The target is the chaperone protein FimC from the Klebsiella/Raoultella group, with this sequence: MHGDPESAWQQLKFKQAAHRLTVHNPTPYFVSFFTVAVGGKEITEPGMVGPFADKTWPAEGSGTVKWRAINDFGGITDYAQQ

The site is made mostly of loops, with some strand and helix, and mixes aromatic and acidic side chains. The binder is an antibody Fv that starts as: VH: EVQLQESGPSLVKPSQTLSLTCSVTGDSVSGYAWSWIRKFPGNKLEYMGYILFPSSTVYHPSLKSRISITRDTSKNQYYLQLNSVTTEDTATYYCARGFVAYWGQGTSVTVSS VL: DIVLTQSPATLSVTPGDSVSLSCRASQSIYIALHWYQQKSHESPRLLIKYATHSLSGIPSRFSGSGSGTDFTLSINSVETEDFGMYFCQQAFNPVFTFGGGTKLEIK

Here is the predicted structure of the unmutated complex.
Amino acid sequence: MHGDPESAWQQLKFKQAAHRLTVHNPTPYFVSFFTVAVGGKEITEPGMVGPFADKTWPAEGSGTVKWRAINDFGGITDYAQQ
Amino acid sequence: EVQLQESGPSLVKPSQTLSLTCSVTGDSVSGYAWSWIRKFPGNKLEYMGYILFPSSTVYHPSLKSRISITRDTSKNQYYLQLNSVTTEDTATYYCARGFVAYWGQGTSVTVSS
Amino acid sequence: DIVLTQSPATLSVTPGDSVSLSCRASQSIYIALHWYQQKSHESPRLLIKYATHSLSGIPSRFSGSGSGTDFTLSINSVETEDFGMYFCQQAFNPVFTFGGGTKLEIK
């Protein structure tokens, strides 16, 4: 019961602070981002977040976080938001 | 219907830079992850690295000082550059879409004086 | 680095035999393990993703099992077209690594 690797992108947890956005990946699977935006302002190089890891970006927006991931086979997921 | 085609020199001299092109048809190179993998004589595979949208890269640590992966969206191509090659870099080089998906047919590169 | 150790290095069999190929990881990778086949003069082909999930079009005689550190690729009733190299690959650490391969050859 360790979670589905293909749904790991839906389990991410975001926290906002002044001038930064932090994501926590509670899953054992890395998640590669296609896009990440906060308050409609996109993160320039979102990269990926590793298993059980945090990643922090400089970010100037506030409000809703929206993101899409890249799956291992070249698909881009639907949007998720928080 | 994604197709990937490697191209570049088949012979490179030691200390030179190996430059390979992957031409992509049936999909856009501006998305996804795009990879380079090589197979050495003796049937050993090495995942050299990959490029993420829009330009972040991940490289095998043993290659990090010598490797560069880039893309050109207007040509729908992505590239491998491997500097300061030695005979140990003799291999078949493959481009691939994603981390596990479509592979090119491979191109054989020999590094020799 | 996550090291994948494949065994045996060579497996000599007669068509019709059933075989198991082992891949052992140096640390837990959960189910982030993929299996590839590579026949002579061909590109690698993905057989099994995430330890157990067969790709569309892969013959049902191929199956994967395992989690954590120990993984197995099983071929039920080997056919002549199955001879070649088999590789495992971990996808837990973003710096991906392959096992050393198992050669499946005719006895």

All structures and binding effects described here are predictions, and none has been measured. Binder residues carry H: or L: for the heavy or light chain, and target residues have no prefix. Numbering runs sequentially along each chain. Each step makes one swap in the incumbent, the best design so far.

What happens with tryptophan in place of L:Phe92, in CDR-L3? The swap is expected to hurt, and it is dropped. Tryptophan keeps phenylalanine's contacts with Pro28 and Pro51 and adds Phe52. However, L:Ile31 loses Pro5, and Tyr29 trades L:Ala32 for L:Tyr50, so the larger ring may unsettle its neighbours.

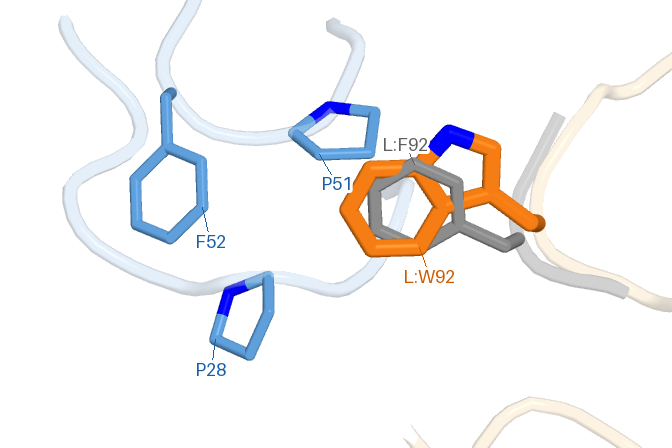
Tryptophan (orange) in place of L:Phe92 (gray), with the target's Pro28, Pro51 and Phe52 in blue. These views use one predicted model apiece and draw its polar contacts as dashes; the discussion ignores those that don't recur across predictions.

How does proline fare in place of L:Ala91, in the same loop? This variant is expected to be a weaker binder, so alanine stays. Both residues only graze Phe30, while Tyr29 exchanges L:Tyr30 for L:Tyr50. These contacts do not clearly explain the loss.

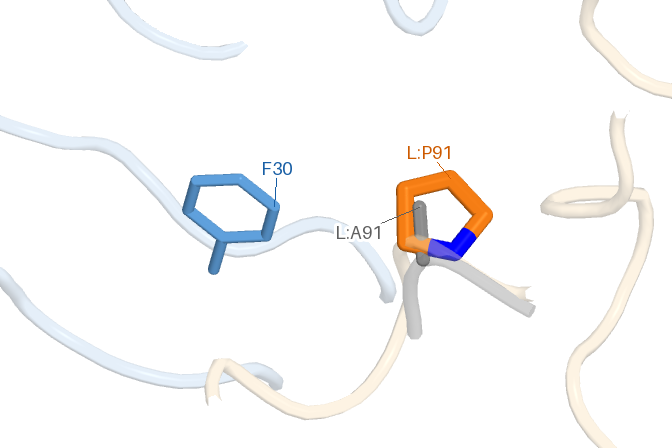
Proline in place of L:Ala91, beside Phe30.

What about valine in place of L:Tyr50, in CDR-L2? It is expected to hurt badly and is discarded. Tyrosine rests against Pro5, Glu6 and Asp72 and hydrogen-bonds to Asp72. The variant cannot be placed reliably on the target, plausibly because valine has neither the reach nor the hydroxyl.

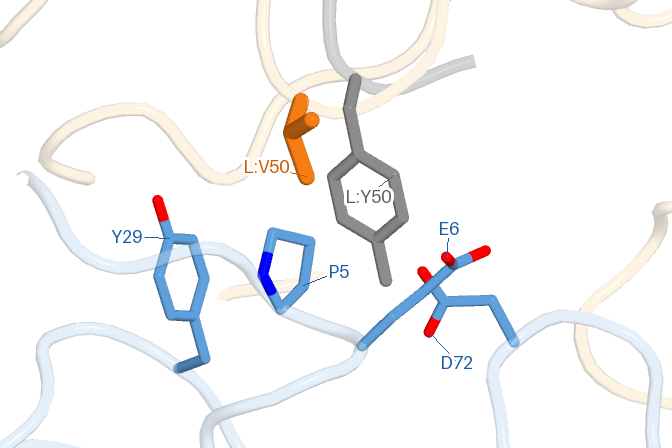
Valine in place of L:Tyr50, with Pro5, Glu6, Tyr29 and Asp72.

What does tyrosine do in place of H:Phe53, in CDR-H2? Predicted binding is about the same, and the incumbent stands. Either ring lies against Phe34, and the added hydroxyl appears to contribute little.

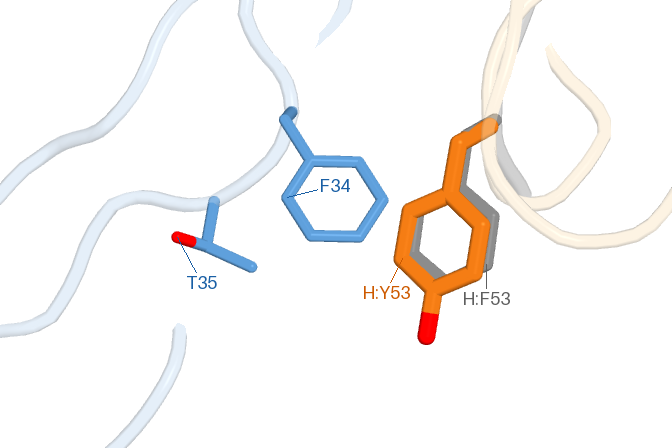
Tyrosine in place of H:Phe53, near Phe34 and Thr35.

How does aspartate compare in place of H:Tyr32, in CDR-H1? A weaker binder is expected, so tyrosine remains. The ring covers Gly74 and Gly75, whereas aspartate reaches only Gly74, and L:Tyr30 and L:Ala32 both lose Tyr29. Glycines leave the backbone exposed, which probably suits a flat ring better than a short, charged group.

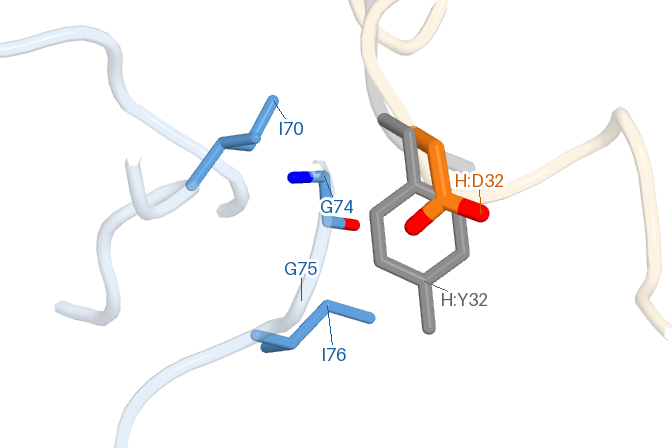
Aspartate in place of H:Tyr32, with Ile70, Gly74, Gly75 and Ile76.

What follows from methionine in place of L:Pro94, in CDR-L3? This step is expected to hurt and is not kept. Proline touches both Phe30 and Met48, but methionine holds only Met48, and L:Tyr30 loses Tyr29. The compact, rigid ring may fit here better than a flexible chain.

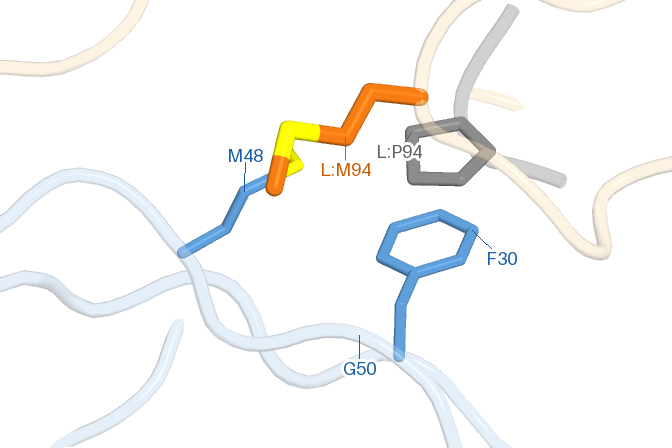
Methionine in place of L:Pro94, near Phe30, Met48 and Gly50.

And leucine in place of H:Val100, in CDR-H3? Little change in binding is expected, and valine stays. Leucine keeps the contact with Asp72, adds a backbone hydrogen bond to it and reaches Phe73, as does H:Tyr102. Meanwhile L:Tyr30 and L:Ala32 part from Tyr29, so the gains and losses may cancel.

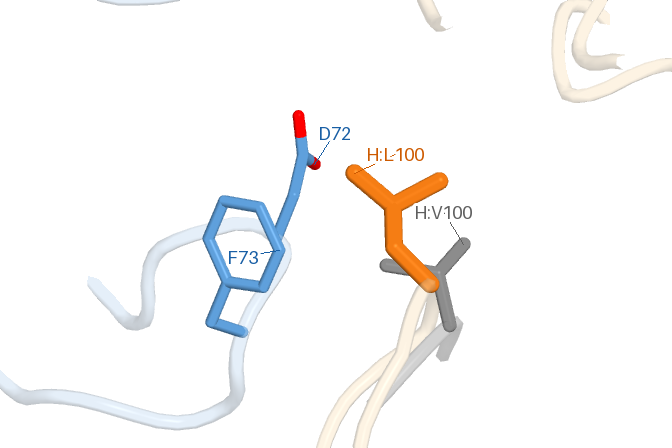
Leucine in place of H:Val100, beside Asp72 and Phe73.

What is the effect of leucine in place of L:Phe92, in CDR-L3? The design is expected to be a weaker binder and is set aside. Leucine retains Pro51 but gives up Pro28, and L:Tyr30 loses His2. With tryptophan also falling short, phenylalanine seems well sized to span the two prolines.

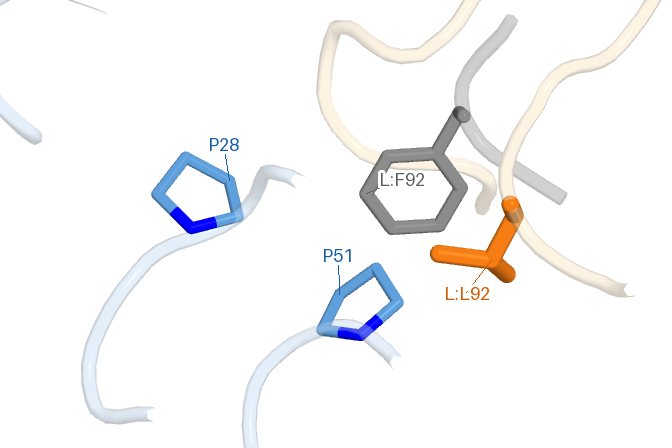
Leucine in place of L:Phe92, with Pro28 and Pro51.

How does the design respond to tryptophan in place of H:Phe99, in CDR-H3? The swap is expected neither to help nor to hurt, so it is not adopted. Both residues contact Phe30 and Asp72 and form a backbone hydrogen bond with Asp72. Tryptophan also reaches Ser32 and Ile70, suggesting spare room that brings little reward when filled.

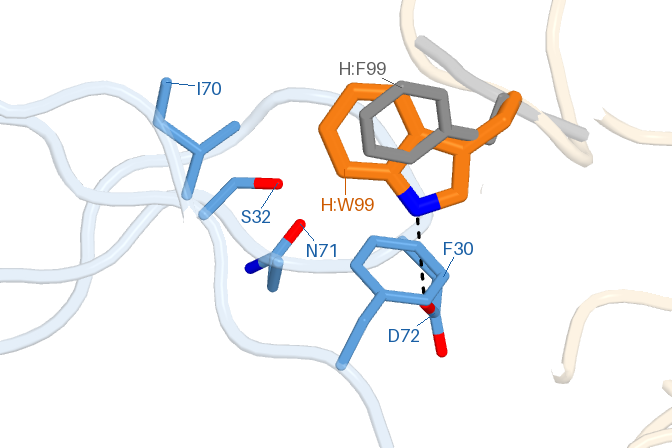
Tryptophan in place of H:Phe99, among Phe30, Ser32, Ile70, Asn71 and Asp72.

How does phenylalanine do in place of H:Tyr32, in CDR-H1? The variant is expected to bind about as well as the incumbent, which is retained. Both rings lie over Gly74 and Gly75. Set beside the aspartate result, this suggests that the ring matters here and the hydroxyl is dispensable.

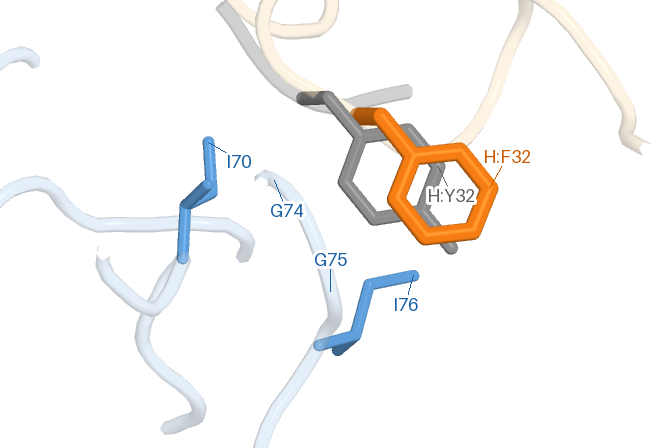
Phenylalanine in place of H:Tyr32, with Ile70, Gly74, Gly75 and Ile76.

What comes of leucine in place of H:Arg97, at the base of CDR-H3? It is expected to help, and this variant becomes the incumbent. Arginine hydrogen-bonds to the backbone of Phe73, a residue that leucine merely brushes. Nearby, H:Tyr32 gains Phe34 and exchanges its packing against Gly74 for a backbone hydrogen bond with it. The benefit may therefore be indirect, with removal of the long, charged side chain letting CDR-H1 settle against the target.

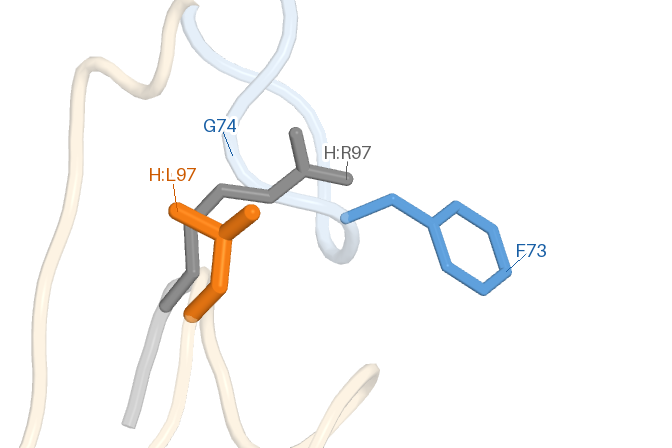
Leucine in place of H:Arg97, near Phe73 and Gly74.

What results from phenylalanine in place of L:Tyr50, in CDR-L2? A much weaker binder is expected, and tyrosine stays. Phenylalanine still meets Pro5 and picks up Tyr29, but it cannot hydrogen-bond to Asp72. Elsewhere, L:Lys49 forms a salt bridge with Asp72 and H:Tyr102 reaches Phe73, while H:Leu52 loses Ile70. Since valine and phenylalanine both lack the hydroxyl and both fare badly, its bond to Asp72 is probably central to the interface.

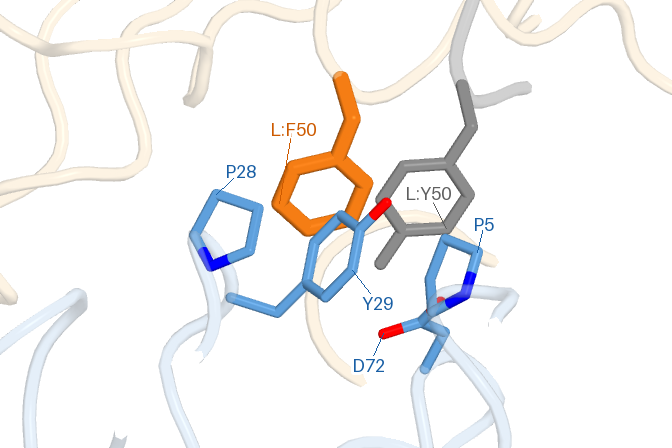
Phenylalanine in place of L:Tyr50, with Pro5, Pro28, Tyr29 and Asp72.

And on the heavy chain, phenylalanine in place of H:Tyr50, in CDR-H2? This design is expected to be a stronger binder and takes over as the incumbent, carrying H:Leu97 with it. Either ring sits against Met48, so the contacts do not account for the gain. One possibility is that a hydroxyl with no partner on the target is costly to bury beside a nonpolar methionine.

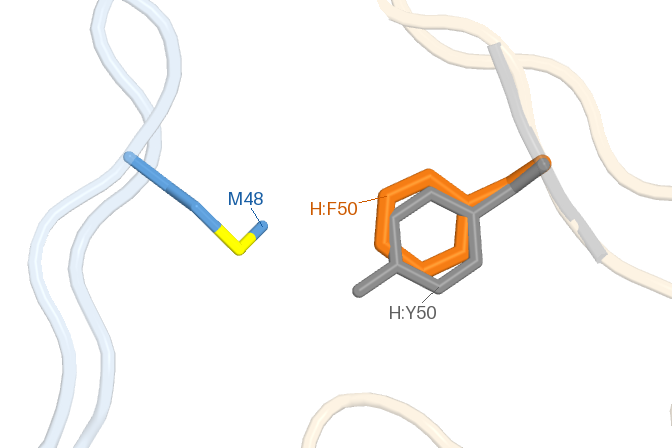
Phenylalanine in place of H:Tyr50, beside Met48.

How does lysine fare in place of L:Ala91, in CDR-L3? No real difference in binding is expected, so alanine is kept. Where alanine only skims Phe30, lysine forms a salt bridge with Asp72. At the same time, H:Val100 loses Phe73 and L:Tyr50 loses its packing against Asp72. Those losses, along with the cost of taking a charge out of water, may offset the new pairing.

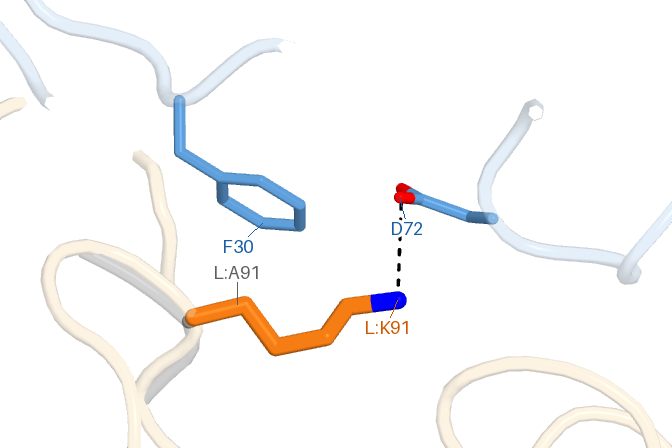
Lysine in place of L:Ala91, with Phe30 and Asp72.

What does proline do in place of H:Gly98, in CDR-H3? The swap is expected to hurt severely and is rejected. Glycine lies just within reach of Asp72, Phe73 and Gly74, and with proline no dependable arrangement of the complex emerges. Proline adds bulk, restricts the backbone and removes an amide hydrogen, any of which could distort a loop this close to the target.

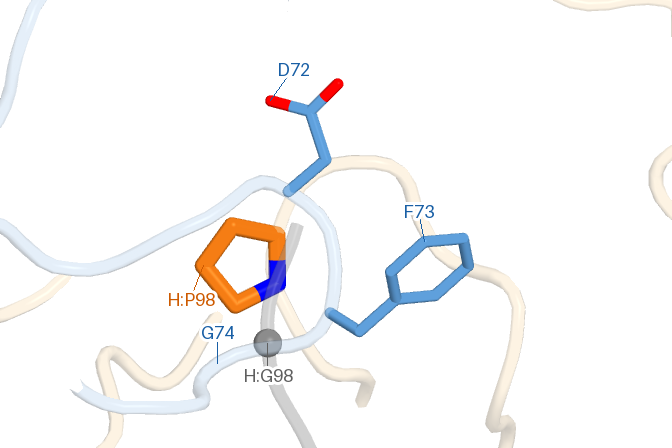
Proline in place of H:Gly98, near Asp72, Phe73 and Gly74.

What happens with methionine in place of L:Tyr30, in CDR-L1? The variant is expected to be a far weaker binder, so the incumbent holds. Tyrosine contacts His2, Pro28 and Phe52, and methionine keeps only the last two. Across the interface, H:Tyr32 loses Phe34, Ile70 and its backbone hydrogen bond, going back to simply resting on Gly74. The broad ring of L:Tyr30 may thus help set how the whole Fv sits.

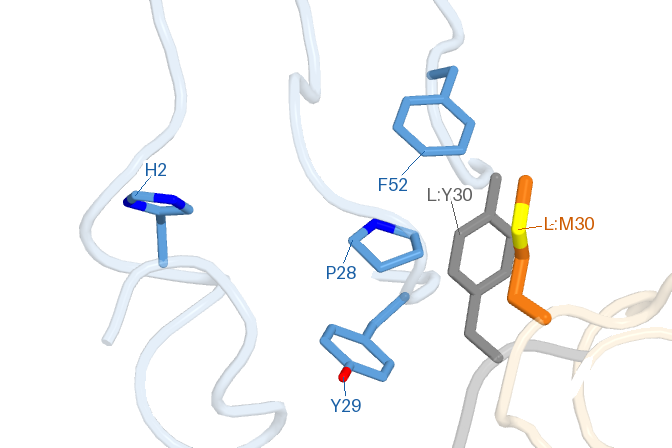
Methionine in place of L:Tyr30, with His2, Pro28, Tyr29 and Phe52.

What about aspartate in place of H:Pro54, in CDR-H2? It is expected to hurt greatly, and proline remains. Proline leans on Glu45, while the variant's position on the target is too uncertain for its contacts to be read. Repulsion between aspartate and Glu45 is a likely cause, and the loop may also miss proline's stiffness.

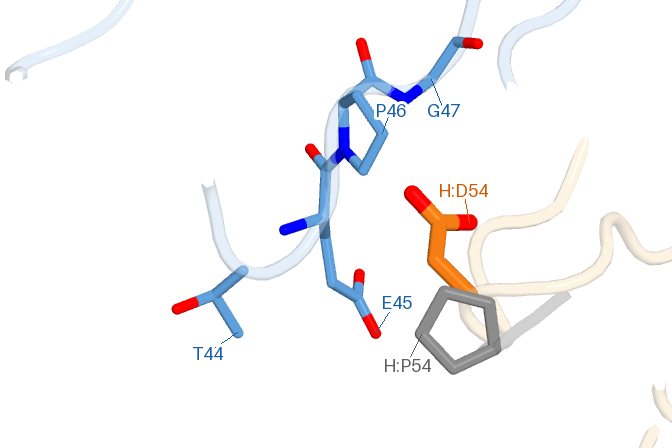
Aspartate in place of H:Pro54, with the variant laid onto the incumbent's pose beside Thr44, Glu45, Pro46 and Gly47.

The best design overall has leucine in place of H:Arg97 and phenylalanine in place of H:Tyr50. It is expected to be a stronger binder than the starting Fv, and its interface is predicted with confidence. Its sequence is: VH: EVQLQESGPSLVKPSQTLSLTCSVTGDSVSGYAWSWIRKFPGNKLEYMGFILFPSSTVYHPSLKSRISITRDTSKNQYYLQLNSVTTEDTATYYCALGFVAYWGQGTSVTVSS VL: DIVLTQSPATLSVTPGDSVSLSCRASQSIYIALHWYQQKSHESPRLLIKYATHSLSGIPSRFSGSGSGTDFTLSINSVETEDFGMYFCQQAFNPVFTFGGGTKLEIK

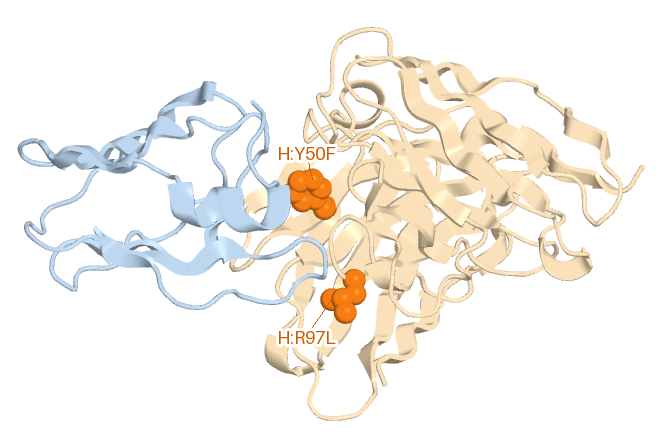
The final complex, with the target in pale blue, the binder in pale orange, and H:Phe50 and H:Leu97 as orange spheres.

Against this target, the predictions favor a binder that closely surrounds the loop from Asp72 to Gly75. That calls for tyrosine at L:50, whose hydroxyl bonds to Asp72, and glycine rather than proline at H:98. Aromatic rings suit H:32 and H:99, valine or leucine serves at H:100, and leucine is preferred to arginine at H:97. Around that loop, the predictions favor rings against nonpolar surfaces: tyrosine at L:30 over His2, Pro28 and Phe52, phenylalanine at L:92 across Pro28 and Pro51, proline at L:94 and phenylalanine at H:50 against Met48, and phenylalanine or tyrosine at H:53 on Phe34.

They disfavor aspartate at H:32 or beside Glu45 at H:54, proline at L:91, methionine at L:30 or L:94, and either tryptophan or leucine at L:92. Extra contacts alone bring no predicted gain, and each tyrosine hydroxyl has to be judged by its surroundings, since removing it is expected to hurt badly at L:50, make no difference at H:32 and help at H:50.